# A nanobody against a Pseudomonadota peptidase domain protein

The starting design was a nanobody (VHH) that sat along a strand of its target, a peptidase domain protein from Pseudomonadota.

Target sequence: MKHLILPFVCLLALPAAADSDQDRARDALARGEILPLSTILARIEADVAGRVIEVDYDEDDGRFIYEIEMLLFDGRLLELEIDAQTGVIIDSEYEDDD

Starting nanobody: EVQLVESGGGVVQPGGSLRLSCAASGFTISKYNVYWYRQAAGIERELIASIITEGLISYVDSVKGRFTISRDNSENTMYLQMNSLRAEDTGLYYCASTPPGFSGYSPKETYWGQGTLVTVSS

In silico complex, binder last:
């Protein structure tokens, strides 16, 4: 019996979709286009009685947005949208009970 | 019909103070996100202060400690108290508002005032 071992050519797969939001945030921070996330979190935790449980980054119409989910000490979930360039809170919404 | 009408702009010396008012009609200001924007000549309009519907307040760093956004729900009016004014604060000031769940950057959902001019000149 003959064993044929074919060389596998591993095509270089582009890193599609994996951590793309994090990569875009790092690029924007490196260009000085946004405030560091740690700065934003410190400001939010100083003003909101709760803890951050999730952070997402989004770009919308050329603007950089941090989306921050908070678990409030009273047990409610609060979602904040924050201009990443300025730290201004541009919207909020409670996420529990619809 | 929804309307926002600014007033209180004018000419002031550096270090002076102004209070801008924005009277709302056609909606209840306490149930909406409220904002102040400013636009210097040749620059895009920038968001400088906000009160979102649960009462959180925020400012850009360049006005923090000098400007105070507030609202009077009984008068259906929002305000911008501007202290320690500088030449770089010169510009057209707009109040704006969005329904809850729409950000201040939502162009179709944002109601705008006409603008009031603030000039800080030495």
């Amino acid at each position: 019996m003959k064993h044929l071992i074919l060389p596998f050519v591993c095509l270089l797969a582009l890193p599609a979709a994996a951590d793309s939001d994090q990569d875009r945030a790092r690029d924007a921070l490196a260009r000085g286009e946004i405030l560091p996330l740690s700065t934003i979190l410190a400001r939010i935790e100083a003003d909101v009685a709760g803890r951050v449980i999730e952070v997402d980054y989004d770009e919308d119409d050329g603007r950089f947005i941090y989306e921050i989910e908070m678990l409030l000490f009273d047990g409610r979930l609060l979602e904040l949208e924050i201009d990443a360039q300025t730290g201004v809170i541009i919207d909020s919404e409670y996420e529990d009970d619809d | 019909e929804v309307q926002l009408v600014e007033s209180g702009g004018g000419v002031v010396q550096p270090g002076g103070s102004l209070r801008l008012s924005c009277a709302a009609s056609g909606f209840t200001i306490s149930k909406y996100n409220v904002y102040w924007y400013r636009q210097a000549a040749g620059i895009e309009r920038e968001l400088i202060a906000s009160i979102i519907t649960e009462g959180l307040i925020s400012y850009v760093d360049s006005v923090k400690g000098r400007f105070t956004i507030s609202r009077d729900n009984s008068e259906n009016t929002m305000y911008l108290q501007m202290n320690s004014l500088r030449a770089e604060d010169t510009g057209l000031y707009y109040c704006a508002s969005t329904p809850p769940g729409f950000s201040g950057y939502s162009p179709k959902e944002t109601y705008w005032g006409q603008g009031t001019l603030v000039t800080v000149s030495s």

The structures and binding changes described here were all predicted by computation, and none was measured. Numbering is sequential along each chain and follows no antibody scheme.

The site centred on target residues V88 to S92. Binder S50 and S58, in CDR2, hydrogen-bonded to the backbone of I89, while Y35 and N33, in CDR1, bonded to the I90 backbone and to D91, respectively. CDR3 lay over target I90 and D91, and the framework touched R43, T86 and V88. Each trial was built on and compared with the current lead, the best design up to that point.

## CDR1 and CDR2 along the strand

Trial 1, N33E+S50N, gave a predicted loss against the starting design. No reliable pose emerged, so the fate of the bonds to target D91 and I89 was unknown. A glutamate could have repelled D91, and an asparagine could have crowded the strand, but the two effects could not be separated.

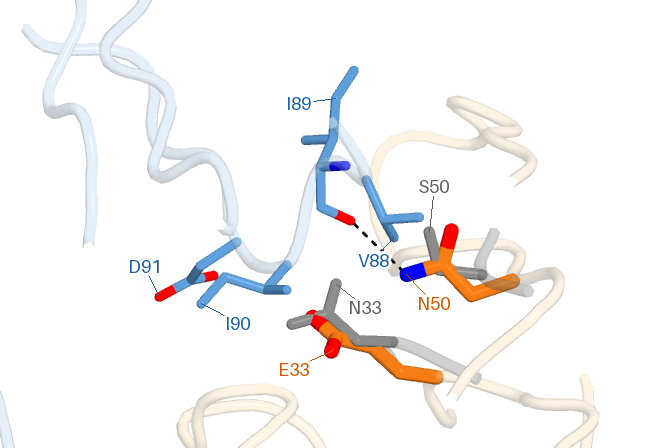
N33E+S50N beside target V88, I89, I90 and D91, with old side chains in gray, new ones in orange and target residues in blue. These views use one predicted model apiece and draw its polar contacts as dashes; some don't hold up in repeat predictions, and the text doesn't count them.

In trial 2, S50Y scored far below the starting design. The variant could not be placed with confidence. Serine had brought its hydroxyl right up to the backbone of target I89, which probably left no room for a ring.

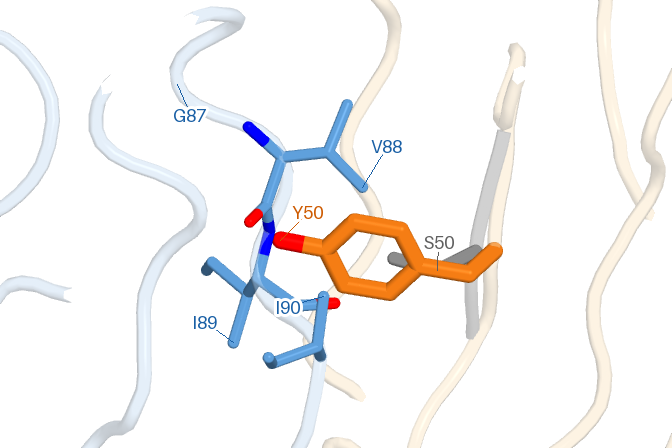
S50Y laid onto the earlier design's pose, with target G87, V88, I89 and I90.

## CDR3 over the target strand

Trial 3 introduced S103N, which was favored by the calculation and became the current lead. The asparagine kept serine's packing against target I90 and added a hydrogen bond to E81. Its longer reach and amide donor plausibly suited this acidic surface.

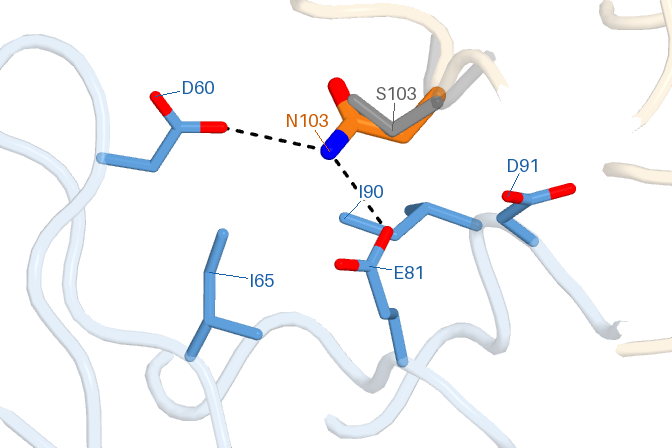
S103N among target D60, I65, E81, I90 and D91.

G101Y, in trial 4, underperformed in silico. Residue 101 kept its backbone bond to target D91, but binder F102 lost its own, and N103 let go of target E81 and I90. Replacing a flexible glycine with a bulky residue seemed to exact its cost further along the loop.

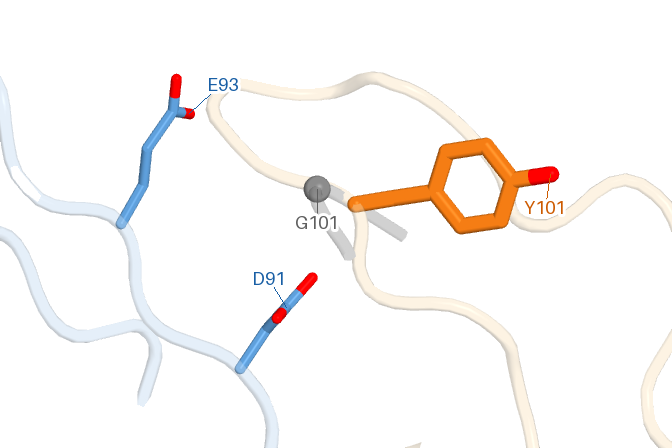
G101Y near target D91 and E93.

## The CDR2 serines

Trial 5 tested S50M, predicted to be strongly deleterious. The model offered no dependable complex. Methionine is more flexible than tyrosine, but it is still much larger than serine and has no hydroxyl to offer the backbone of target I89.

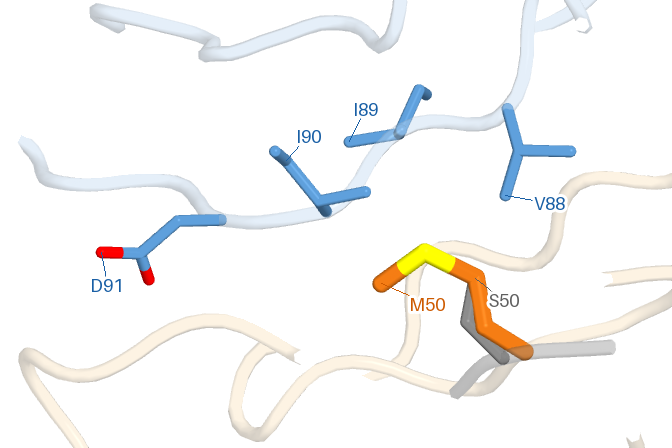
S50M alongside target V88, I89, I90 and D91.

With S58N, trial 6 produced a large predicted loss. Binder S58 had rested against target V88 and I89 while bonding to the I89 backbone, and the variant's placement was too uncertain to interpret. Asparagine can also form hydrogen bonds, so polarity alone appeared insufficient.

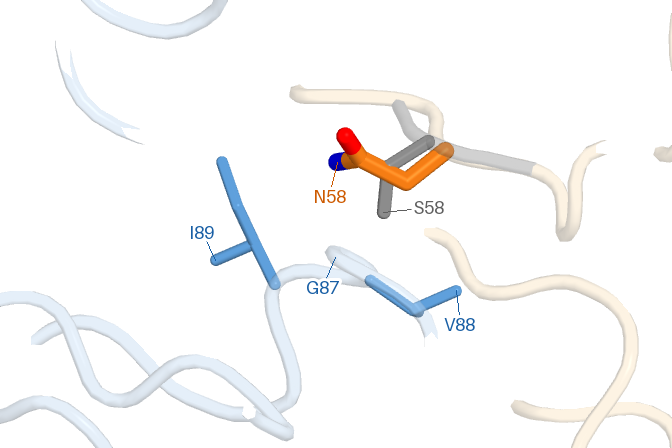
S58N next to target G87, V88 and I89.

S58M, in trial 7, was heavily disfavored as well, again without a trustworthy pose. A hydrophobic side chain might seem suited to target V88 and I89, but the extra length and missing hydroxyl probably outweighed any packing. The current lead still carried only S103N.

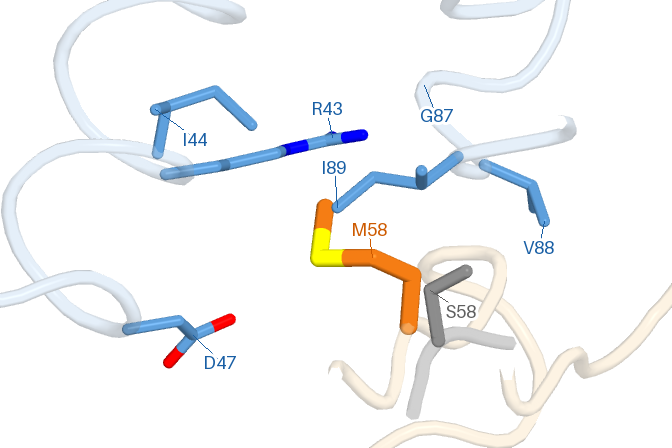
S58M with target R43, I44, D47 and G87 to I89.

## CDR3 and the acidic surface

Trial 8 made the substitution N103R, which outperformed the current lead in silico and replaced it. Residue 103 left target E81 and I90 to lie against E93, bonding to it through the binder backbone. Binder F102 traded its backbone bond to D91 for packing against E79, E81 and D91, while Y105 lost its contact with target R63 and its bond to D83. A positive charge plausibly suited so many carboxylates, although the arginine formed no salt bridge in this pose.

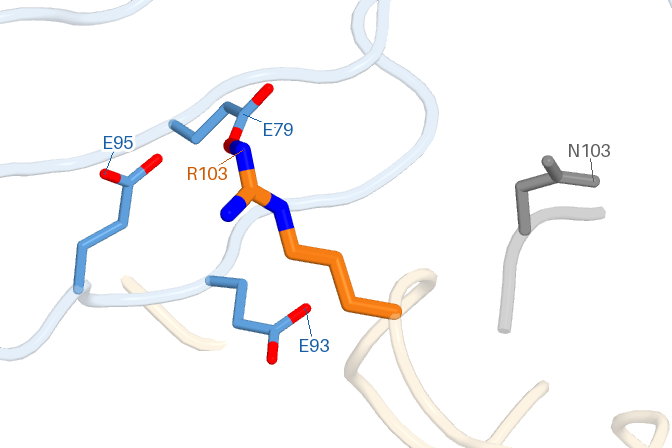
N103R near target E79, E93 and E95, with the old binder laid onto the new pose.

## Side chains lining the strand

In trial 9, I52V was predicted to be neutral and was not kept. This CDR2 residue still covered target I89, I90 and D91, and now met S92 too. Binder N33, L47 and E54 gained packing while R103 lost its hold on target E93, changes that may have offset one another.

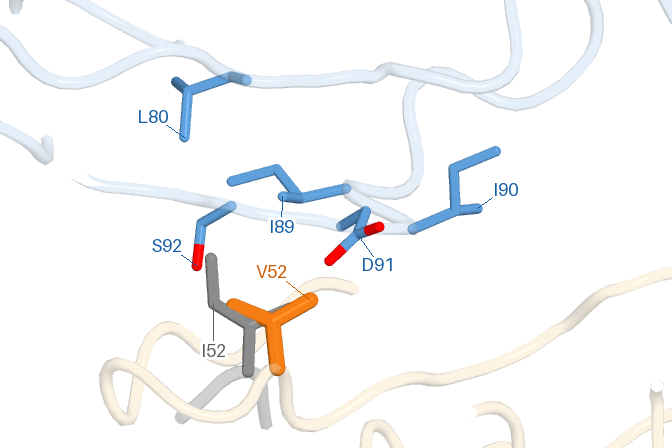
I52V against target L80 and I89 to S92.

Trial 10, S58T+P99A, scored level with the current lead, which stayed in place. Threonine reproduced serine's packing against target V88 and I89 and its bond to the I89 backbone, consistent with a need for a short side chain bearing a hydroxyl. In CDR3, residue 99 only grazed target D91, whether proline or alanine.

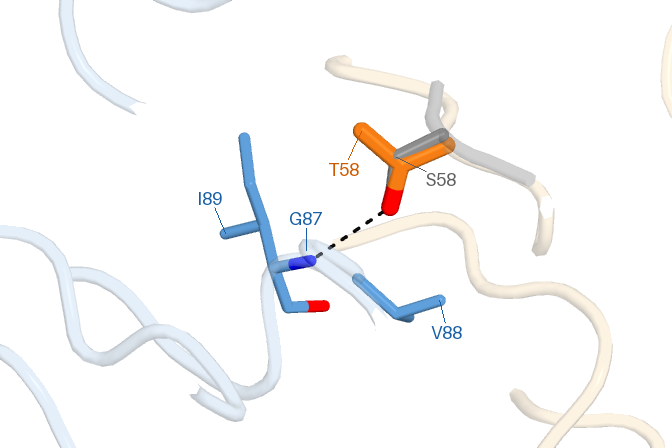
S58T beside target G87, V88 and I89.

I52M, in trial 11, made no appreciable difference to the prediction and was set aside. Like valine, methionine spanned target I89 to S92, and binder R103 again parted from E93. Position 52 appeared to accept hydrophobic side chains of differing shape.

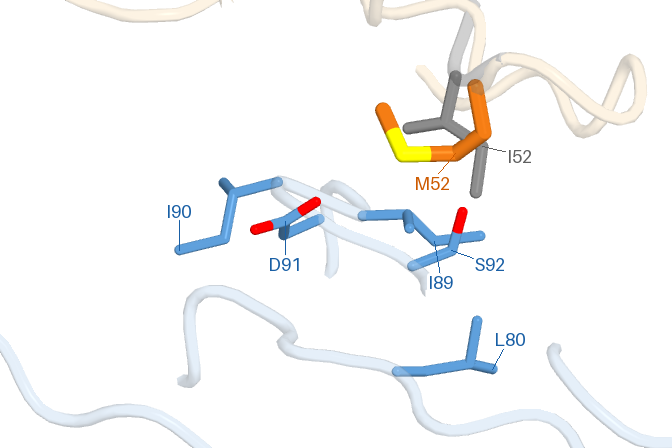
I52M with target L80 and I89 to S92.

Trial 12, N33Y+Y59M, scored far below the current lead. Binder Y33 still bonded to target D91 and also leaned against it, but the pose shifted. In CDR3, G101 lost its backbone bond to D91, and F102 came away from target E79 and E81. Residue 59, in CDR2, made only glancing contact before and after. Bulk at 33 was therefore the likelier cause, though neither substitution was tested alone.

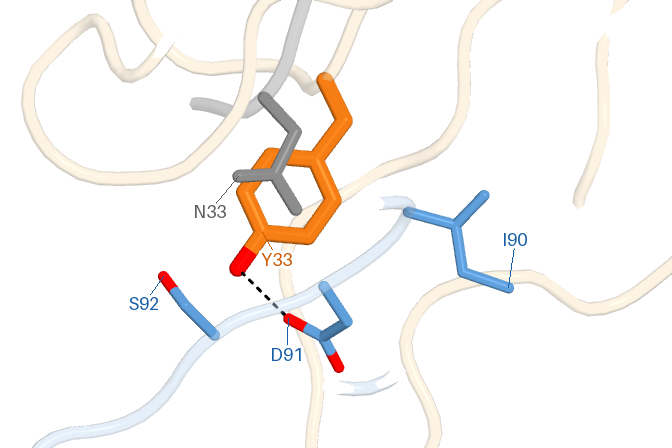
N33Y near target I90, D91 and S92.

## Around target S92, E93 and Y94

R103Y, in trial 13, was disfavored by the calculation. Tyrosine stayed against target E93, but the backbone hydrogen bond disappeared along with the positive charge. Size alone apparently could not stand in for arginine on this acidic surface.

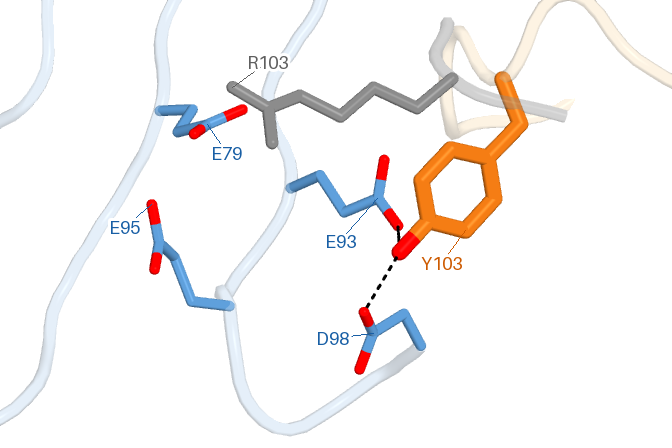
R103Y among target E79, E93, E95 and D98.

Trial 14, I52V+E54T, brought a predicted gain, and both substitutions were carried forward. In the preceding lead, CDR2 residue E54 had only rested against target Y94. Threonine kept that contact and both packed against and hydrogen-bonded to S92. Binder V52 reached S92 too, while F102 and R103 lost their bonds to target E93. Since I52V alone had been neutral in the same background, the gain pointed to E54T, at least alongside valine. Removing a negative charge near an acidic target may also have helped.

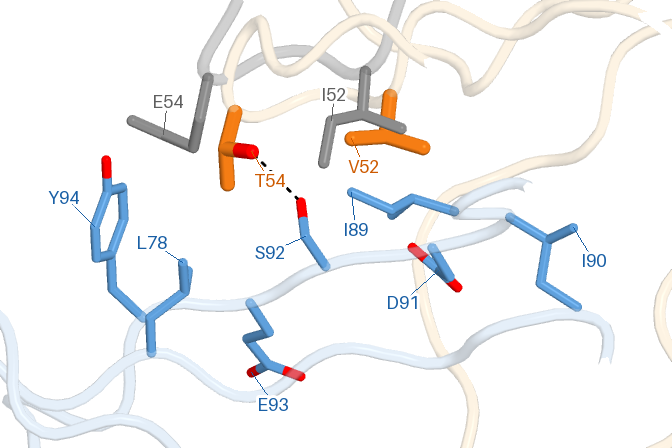
I52V+E54T with target L78 and I89 to Y94.

## CDR3 positions 103 and 104

In trial 15, R103K scored about the same as the current lead, and arginine was retained. By then R103 formed a salt bridge with target E79, which lysine scarcely reached. The contacts did not explain the tie, though overall charge may have mattered more than one particular ion pair.

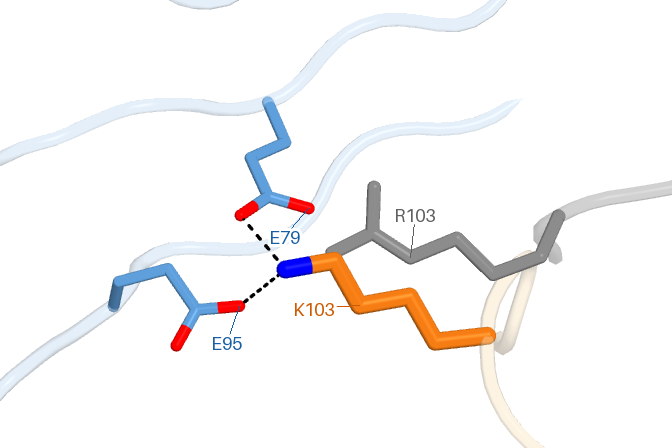
R103K near target E79 and E95, with the old binder superposed on the new pose.

G104P, in trial 16, was predicted to be beneficial and joined the current lead. Glycine had merely brushed target D58, D60 and E67, whereas proline settled against I90. Binder R103 gained salt bridges to target D58 and D60, although N33 and F102 gave up some packing. Proline restricts the backbone and may have held the loop in a shape that presented arginine to these carboxylates.

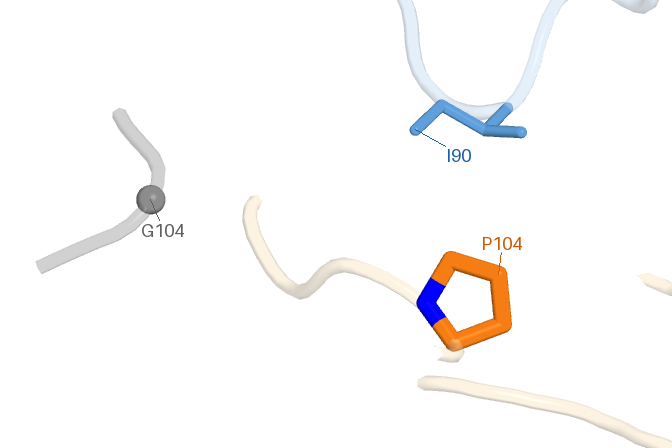
G104P and target I90, with the old binder laid onto the new pose.

## CDR2 positions 54 and 58

Trial 17, T54A+S58W, underperformed by a wide margin in silico. Alanine lost threonine's side-chain bond to target S92, though it made a backbone bond there and touched L78 and Y94, and binder T53 also bonded to S92. Tryptophan abandoned target I89 for G87 and V88. Losing the I89 backbone bond fitted the earlier results at position 58, but a cost from T54A could not be excluded.

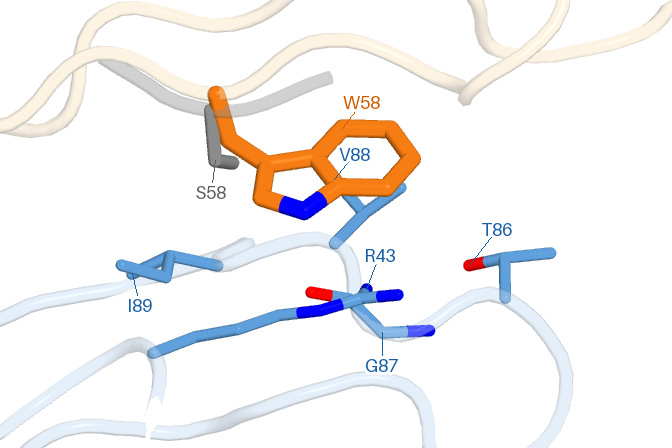
S58W with target R43 and T86 to I89.

## The interface as a whole

The best design was that of trial 16, which differed from the start by I52V+E54T+S103R+G104P. It scored far above the starting nanobody, and its interface was predicted with confidence.

Final nanobody: EVQLVESGGGVVQPGGSLRLSCAASGFTISKYNVYWYRQAAGIERELIASIVTTGLISYVDSVKGRFTISRDNSENTMYLQMNSLRAEDTGLYYCASTPPGFRPYSPKETYWGQGTLVTVSS

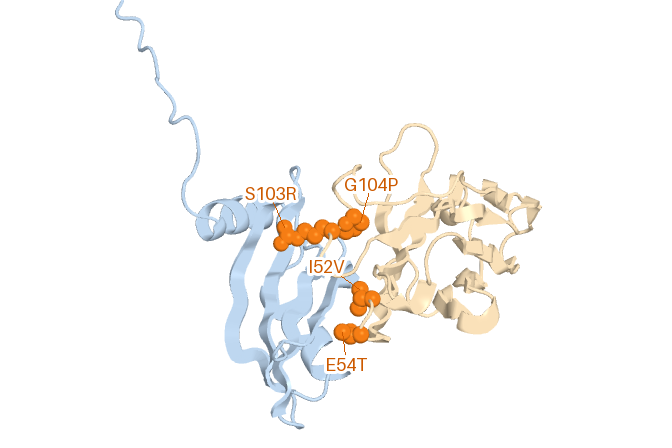
The whole final complex, with the target in pale blue, the binder in pale orange and the side chains that differ from the start as orange spheres.

The predictions favored a binder that followed the target strand closely with short, hydroxyl-bearing side chains. Serine at 50 and serine or threonine at 58 bonded to the backbone of target I89, and threonine at 54 bonded to S92. Between them, position 52 supplied hydrophobic packing about equally well as isoleucine, valine or methionine. Binder N33, Y35 and G101 held target I90 and D91, with L56 and Y105 adding packing, although Y35, L56 and Y105 were never varied.

In CDR3, the calculation favored a positive residue at 103 followed by proline against target I90. In the final model, R103 formed salt bridges with target D58, D60, E67 and E81. The predictions argued most strongly against longer or bulkier side chains at 50 and 58, and also against tyrosine at 101 or in place of R103. Replacing N33 looked risky too, though that evidence came only from paired substitutions.